# Stepwise mutation of a nanobody against a DUF4325 domain-containing protein

The target is a DUF4325 domain-containing protein from Enterobacterales, possibly a single domain of it: MSNVNIKLPRGDLASRRLAIPRRYQIEEAINGSNTVFLDLSEVESISESYADELFGVLTVKYGHEAVLQKVKISGAPKSVVKNIAIVIQRRKNEMLKKSVSVGSSFSYLATC

The starting nanobody, numbered sequentially along its chain, is: QVQLVESGGGSVQAGGSLRLSCAASGSLSGFDLMAWFRQAPGKGREGVAVISSDGKTWDAVKGRFTISQDNAKNTLYLQMNSLKPEDTAMYYCAAEDADSDTLSSDLEKLMDYWGQGTQVTVSS

Backbone model:
């Protein structure tokens, strides 16, 4: 068990596409039984789409409690933290809204 | 000493609408985030709508619920439309103190003040 430190890029984090390699980096660390420390001290803003790809998808994959336990945030501006919290809550709500059968119809869940 | 008191809950048929109110004992200007949460029987409490002090809103329950505020009345509102039986829950008003330095990716942990809740029941 060890700690993995990941520093997010400076400035405005806006593109879902650019979040994907960062999400894979976090997943690799979690799968290696590490606690991930995310340094957001140089982040000025984060879009809903970037936050969703980075934290929302993790919430779907690992569950809300596991993400909170294994992924620790530091240095983030208050507005960034709030956007992340809202995205995580939205995904948690979507998981609880199971008016359907198995959720295999989501596009990024189809490839495993 | 901040007190939040919800009202406006009740029973409604599916497809109907309700507006919940949350009266604050002091000025809303003392808060940064304000939110509505809900808790269905046997389930965890979940956030459904958020509003920031600058009036910007976030809808965690896509397209059916609208959060708003009236600063003159120190009151937060939740307009709930197209209600479904699965919306049946206890609904809570919550607020983050504007002076809070809490950093958490858990929206519920950002909230410093909580109301006692108002029941919403949606029948088919």
């Amino acid at each position: 068990m060890s700690n993995v430190n990941i520093k997010l890029p400076r400035g405005d984090l806006a593109s879902r596409r650019l979040a994907i390699p960062r999400r894979y980096q976090i997943e690799e660390a979690i799968n290696g039984s590490n606690t991930v420390f995310l340094d957001l001290s140089e982040v000025e803003s984060i879009s809903e789409s970037y936050a969703d790809e980075l934290f929302g998808v993790l919430t779907v994959k690992y569950g809300h409690e596991a993400v909170l336990q294994k992924v620790k945030i530091s240095g983030a501006p208050k507005s960034v933290v709030k956007n992340i919290a809202i995205v995580i809550q939205r995904r948690k709500n979507e998981m609880l809204k199971k008016s359907v059968s198995v959720g295999s119809s989501f596009s990024y869940l189809a490839t495993c | 000493q901040v007190q939040l008191v919800e009202s406006g809950g009740g029973s409604v048929q599916a497809g109907g609408s309700l507006r919940l109110s949350c009266a604050a004992s002091g000025s809303l200007s003392g808060f940064d985030l304000m939110a509505w949460f809900r808790q269905a029987p046997g389930k965890g409490r979940e956030g459904v709508a958020v509003i920031s002090s600058d009036g910007k809103t976030w809808d965690a329950v896509k397209g059916r619920f609208t959060i708003s505020q009236d600063n003159a009345k120190n009151t937060l509102y939740l307009q709930m439309n197209s209600l479904k039986p699965e919306d049946t829950a206890m609904y809570y008003c919550a607020a983050e103190d504007a002076d809070s330095d809490t950093l958490s990716s858990d929206l519920e942990k950002l909230m410093d003040y909580w109301g006692q809740g108002t029941q919403v029941t949606v029948s088919s």

Every structure and binding effect described here is computed, not measured.

Step 1. L33Q is predicted to impair binding relative to the starting design, our first baseline. Leu33, in CDR1, rests against target Lys82, whose long hydrocarbon stem can serve as a nonpolar surface. A polar amide may suit that surface less well, although the variant cannot be placed on the target reliably enough to check.

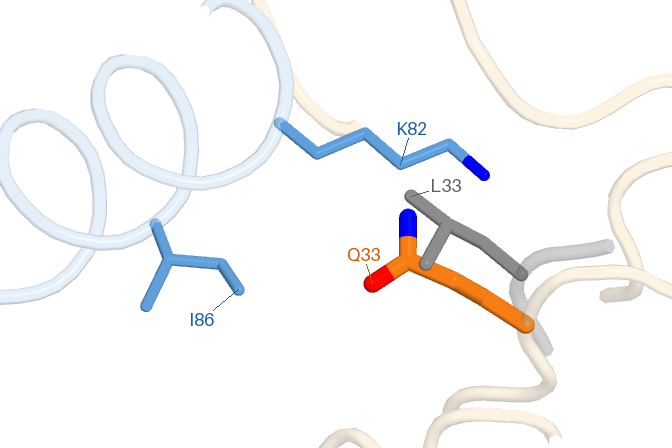
L33Q beside target Lys82 and Ile86, with the old side chain in gray, the new one in orange and target residues in blue. Only one of the repeated predictions is pictured each time, with dashes for its possible hydrogen bonds; the text follows the consensus of the predictions, so the two can differ.

Step 2. L33K+A98D+S104M gives a poorer predicted binder. In the baseline, Leu33 touches target Lys82, while in CDR3 the Ala98 backbone hydrogen-bonds to target Lys78 and Ser104 grazes target Val81 and Ala85. A lysine facing Lys82 could be repelled, but the variant's placement is uncertain and no single mutation can be blamed.

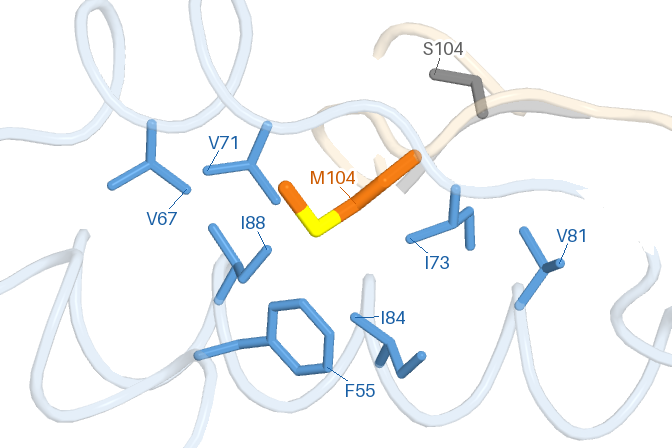
S104M with target Phe55, Val67, Val71, Ile73, Val81, Ile84 and Ile88.

Step 3. D97W+A98T+S105K leaves predicted binding about the same, so the baseline stays. Within CDR3, Asp97 only brushes target Lys78, and Trp97 finds no lasting partner. Thr98 keeps the backbone hydrogen bond to Lys78. Lys105 reaches further than serine, lying against target Val67, Leu68, Ile73, Ile84 and Ile88 and hydrogen-bonding to the Val71 backbone. The cost of bringing a charge into such a nonpolar patch may offset those contacts.

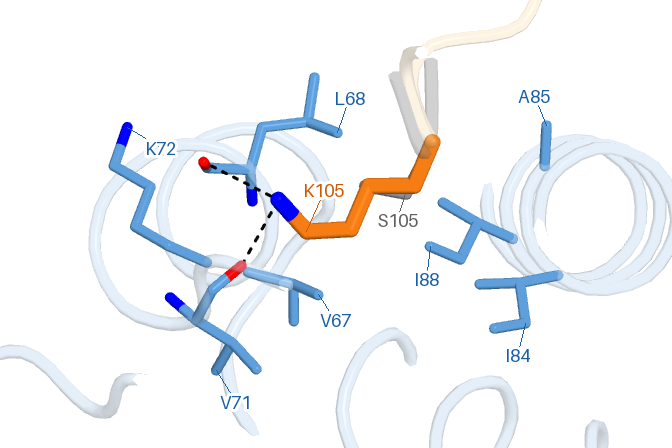
S105K with target Val67, Leu68, Val71, Lys72, Ile84, Ala85 and Ile88.

Step 4. L107I is disfavored by the calculation. Leu107, in CDR3, sits against Ala85 and Gln89 on a target helix, and the variant has no dependable bound model. Isoleucine is just as hydrophobic but branches closer to the backbone, so shape probably matters here.

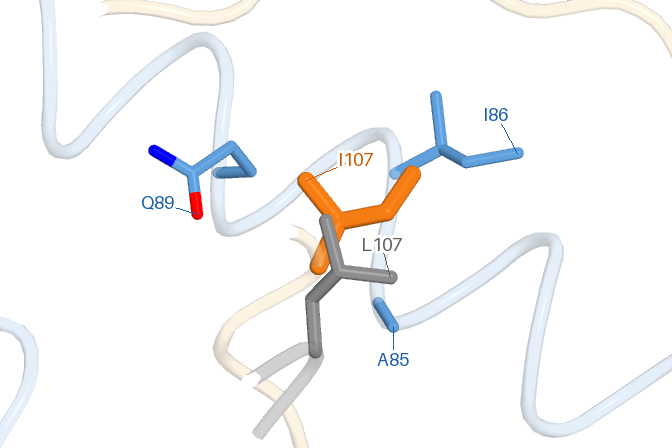
L107I with target Ala85, Ile86 and Gln89.

Step 5. A98E makes little difference to predicted binding and is not adopted. Glu98 forms the same hydrogen bond to target Lys78 as Ala98, and no salt bridge appears. Because the bond comes from the binder's backbone, it can survive a change of side chain.

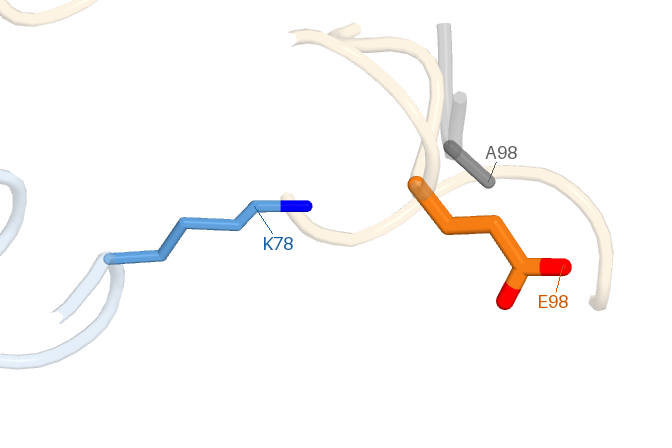
A98E beside target Lys78.

Step 6. L110R is predicted to impair binding. Leu110, in CDR3, lies against target Lys82. Arginine would bring a positive charge close to that lysine and to target Lys78. Repulsion is plausible, but the modelled complex is too uncertain to confirm it.

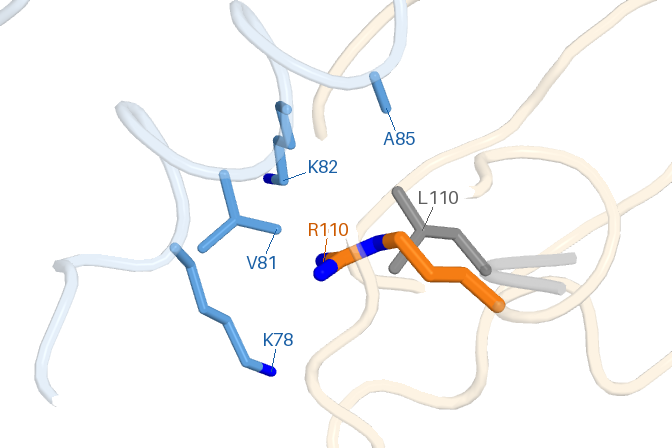
L110R with target Lys78, Val81, Lys82 and Ala85.

Step 7. L33V yields a poorer predicted binder. Valine keeps the position nonpolar but is shorter than leucine and may fall short of target Lys82. The calculation does not settle on a bound arrangement, so the new contacts are unknown.

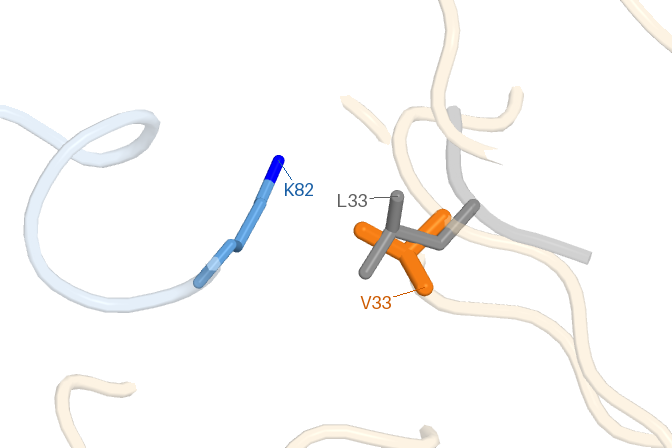
L33V beside target Lys82.

Step 8. The calculation disfavors L103F+S105H+L107R. In the baseline's CDR3, Leu103 touches target Val81, Ser105 skims the nonpolar patch around target Ile73, and Leu107 meets target Ala85 and Gln89. All the replacements are larger, and arginine adds charge. With no trustworthy model of the complex, their effects cannot be separated.

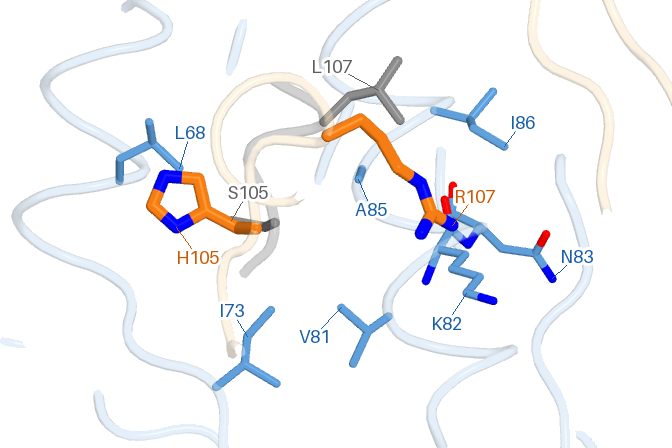
L107R and S105H, overlaid on the baseline's pose, with target Leu68, Ile73, Val81, Lys82, Asn83, Ala85 and Ile86.

Step 9. L33I is predicted to impair binding. Isoleucine matches leucine in size, yet it gives no reliable model in which to look for the contact with target Lys82. Taken with the glutamine and valine results, this suggests that position 33 depends on leucine's particular shape as well as its hydrophobicity.

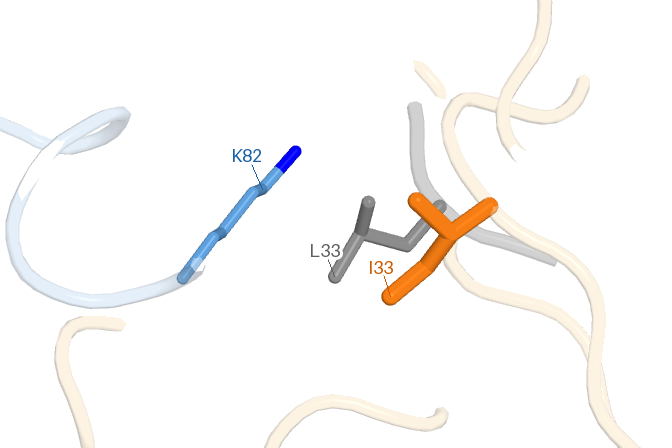
L33I beside target Lys82.

Step 10. L103Q is predicted to improve binding greatly and becomes the baseline. Where leucine touched target Val81, glutamine lies along target Ser74, Gly75 and Ala76 and hydrogen-bonds to the backbone of the last two. A loop can leave backbone groups exposed, and an amide can pair with them as leucine cannot, which likely explains the gain. Elsewhere, binder Asp32 settles against target Lys78, Leu110 shifts from target Lys82 to Val81, and Glu96 loses its salt bridge to Lys82.

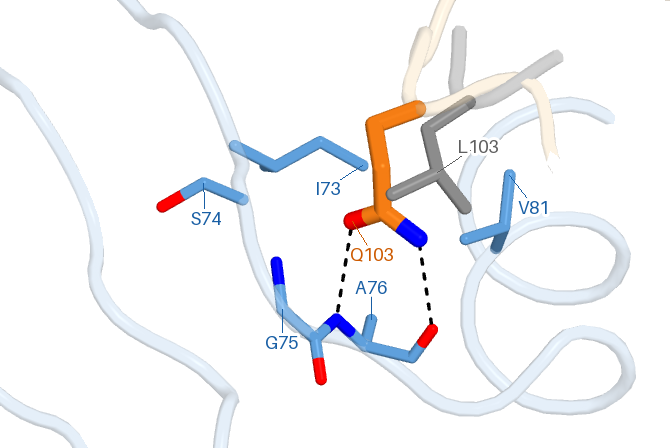
L103Q with target Ile73, Ser74, Gly75, Ala76 and Val81.

Step 11. Q103D gives a far poorer predicted binder. Aspartate makes only glancing contact with the target loop, and the hydrogen bonds to Gly75 and Ala76 disappear. Binder Asp32 also stops resting against target Lys78. Polarity alone seems insufficient: aspartate is shorter than glutamine, and its side chain cannot donate a hydrogen bond.

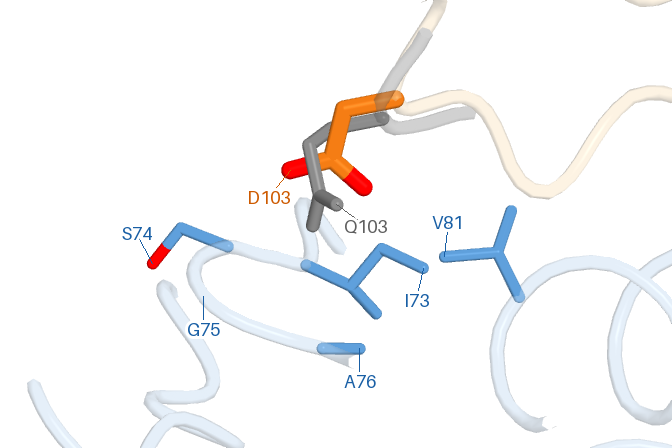
Q103D with target Ile73, Ser74, Gly75, Ala76 and Val81.

Step 12. L33R+T102D+S105T is strongly disfavored by the calculation. Arg33 keeps the contact with target Lys82 and adds Ile86. CDR3 position 102 only grazes target Val81 before and after, while Thr105 meets target Ile73, Ile84 and Ile88 more fully than serine. However, the binder's Asp97 backbone loses a hydrogen bond to target Lys78. That loss, or arginine's charge beside Lys82, may outweigh the added contacts, but neither cause is isolated.

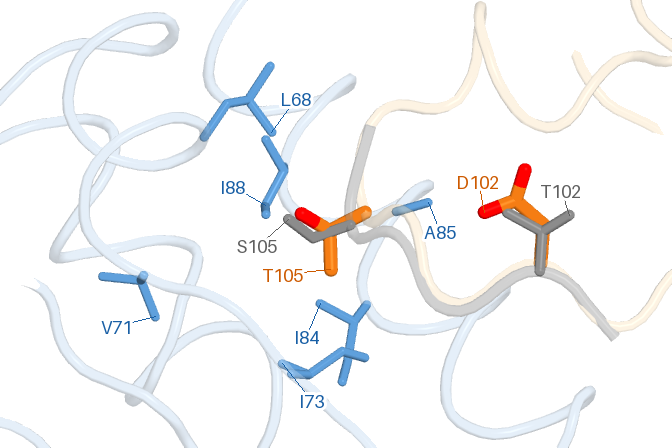
S105T and T102D with target Leu68, Val71, Ile73, Ile84, Ala85 and Ile88.

Step 13. S104L is predicted to impair binding severely. Serine scarcely reaches the target, whereas leucine presses against target Leu68, Ile73, Val81, Ile84 and Ala85, and binder Glu96 regains its salt bridge to target Lys82. But binder Gln103 loses contact with target Ser74, while Asp32 loses its close fit against target Lys78 and Asp97 its backbone bond to it. The added bulk appears to push neighboring residues out of place.

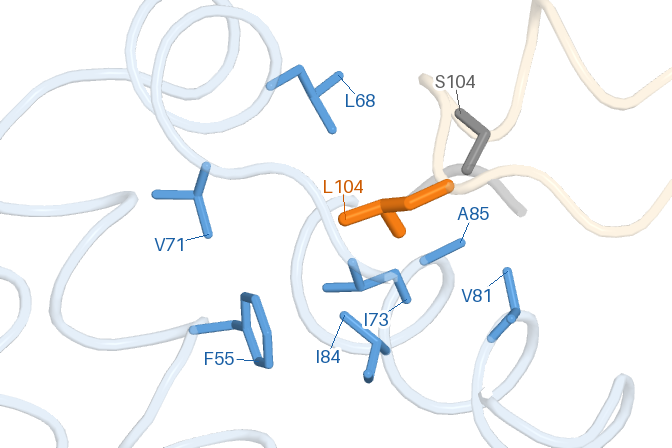
S104L with target Phe55, Leu68, Val71, Ile73, Val81, Ile84 and Ala85.

Step 14. S105L produces a better predicted binder and is carried forward. Serine only skirts the hydrophobic patch, but leucine nestles against target Phe55, Val71, Ile73 and Ile88, with no contacts lost elsewhere. It probably succeeds by combining reach with a wholly nonpolar side chain, which the lysine, histidine and threonine tried in combinations do not offer.

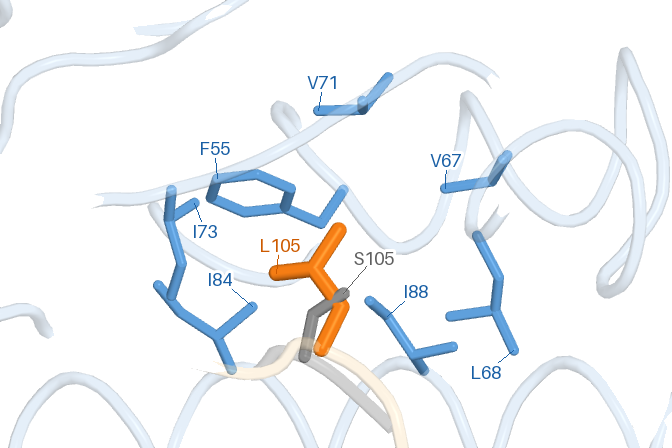
S105L with target Phe55, Val67, Leu68, Val71, Ile73, Ile84 and Ile88.

Step 15. L107Y is disfavored by the calculation. Tyrosine keeps leucine's contacts with target Ala85 and Gln89 and adds Ile86, but the backbone of framework Gly47 loses its hydrogen bond to target Asn93. The larger ring may shift how the nanobody sits along the helix.

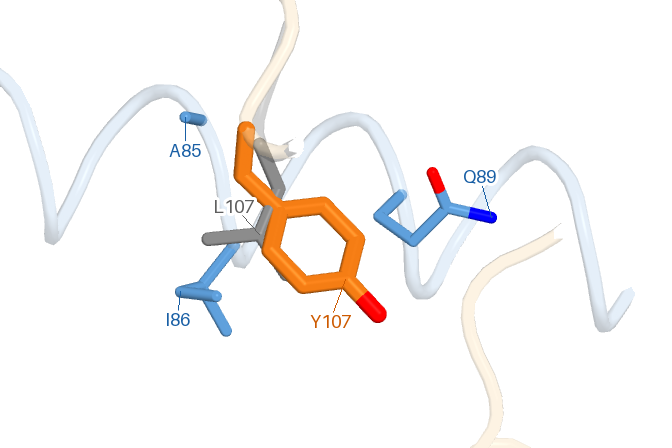
L107Y with target Ala85, Ile86 and Gln89.

Step 16. S52Y+W58I+T102M is predicted to impair binding. In CDR2, Ser52 just brushes target Lys82, whereas Tyr52 hydrogen-bonds to target Asn83 and touches Ile86. Ile58 retains tryptophan's contact with target Ile86 but not Arg90, and Met102 stays marginal. Binder Glu96 moves its salt bridge from target Lys78 to Lys82, which Leu110 now touches, and Asp32 and Asp97 lose interactions with Lys78. The looser hold on Lys78 and the smaller residue 58 could both contribute.

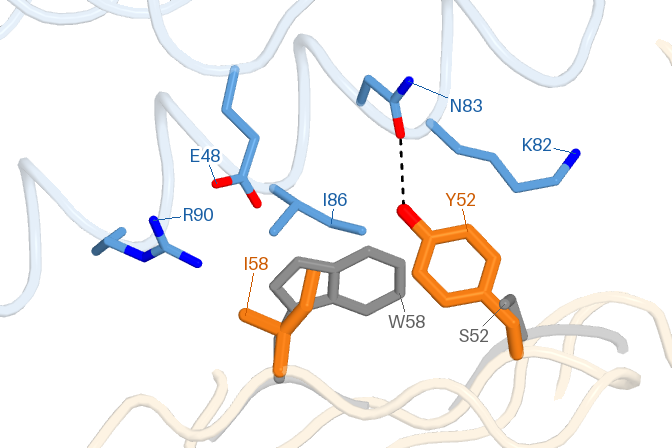
W58I and S52Y with target Glu48, Lys82, Asn83, Ile86 and Arg90.

Step 17. E96W+A98K+S100D is favored by the calculation, and all three mutations join the baseline. CDR3 position 96 trades a salt bridge with target Lys78 for a broad ring lying against Lys78, Val81 and Lys82. Lys98 and Asp100 preserve the backbone hydrogen bonds to Lys78. Binder Ser52 gains a hydrogen bond to target Lys82, while Asp32 loses its salt bridge there. Tryptophan covering the lysine stems is a plausible source of the gain, though it is not tested alone.

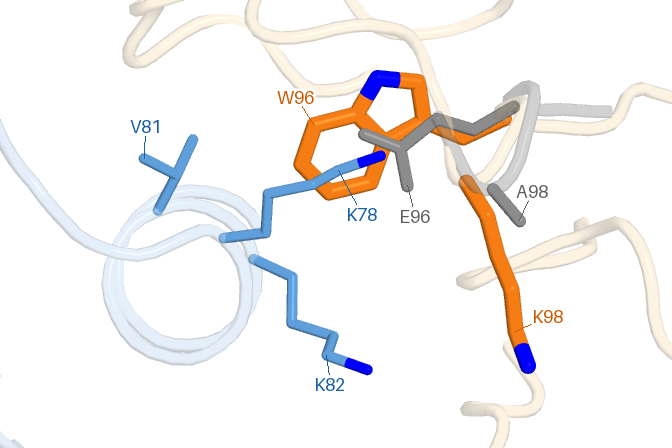
E96W and A98K with target Lys78, Val81 and Lys82.

Step 18. W96Y+D100E+S104D gives a poorer predicted binder and is not kept. Tyr96 still meets target Lys78 and Lys82 but no longer covers Val81. Glu100 retains the backbone bond to Lys78, and binder Leu105 gains contact with target Ile84. Asp104, like serine, only skims target Ile73 and Val81, but it puts a charge beside these nonpolar residues. Either that charge or the smaller ring could account for the decline.

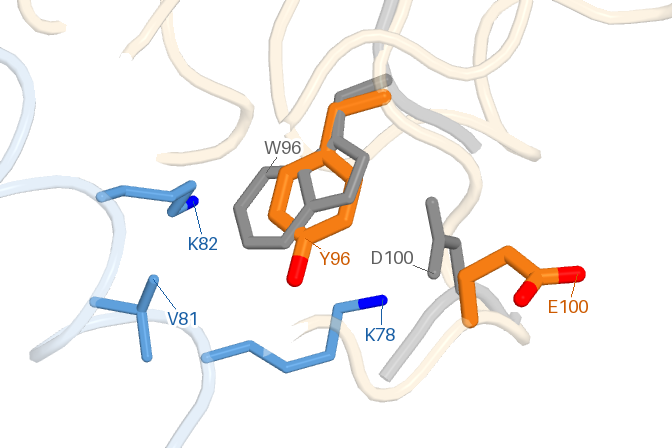
W96Y and D100E with target Lys78, Val81 and Lys82.

The best design overall is the baseline from step 17, carrying E96W+A98K+S100D+L103Q+S105L. It is a far better predicted binder than the starting nanobody, and its interface is modelled with confidence.

Its sequence is: QVQLVESGGGSVQAGGSLRLSCAASGSLSGFDLMAWFRQAPGKGREGVAVISSDGKTWDAVKGRFTISQDNAKNTLYLQMNSLKPEDTAMYYCAAWDKDDDTQSLDLEKLMDYWGQGTQVTVSS

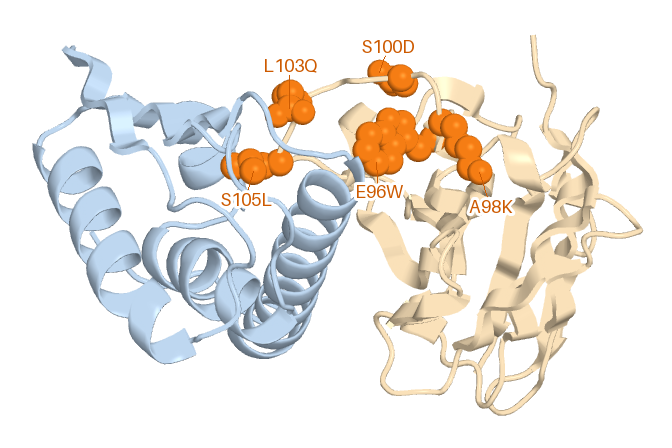
The whole final complex, with the target in pale blue, the binder in pale orange and side chains that differ from the start as orange spheres.

Against this target, the predictions favor a CDR3 that matches its chemistry to neighboring surfaces. The target's Gly75–Ala76 loop suits a long, neutral hydrogen-bonding side chain, supplied by Gln103. The patch of target Phe55, Val71, Ile73 and Ile88 suits an aliphatic residue, supplied by Leu105. These two choices are the best supported, since each improves predicted binding on its own.

Around target Lys78, Val81 and Lys82, the favored design offers nonpolar cover from Leu33, Leu110 and, less certainly, the large ring of Trp96. Binder Asp32 forms a salt bridge with Lys78, Ser52 hydrogen-bonds to Lys82, and the backbone at 97, 98 and 100 holds Lys78, with varied side chains tolerated at 98. Further along the target helix, from Ala85 to Asn93, binder Leu107, Val50, Trp58 and the Gly47 backbone carry the interface.

The calculations argue against replacing Leu33 or Leu107, even with isoleucine, and against arginine at 110, aspartate at 103 or bulk at 104. Added contacts tend to be disfavored when they come at the expense of the hold on target Lys78, Asn93 or the loop gripped by binder Gln103.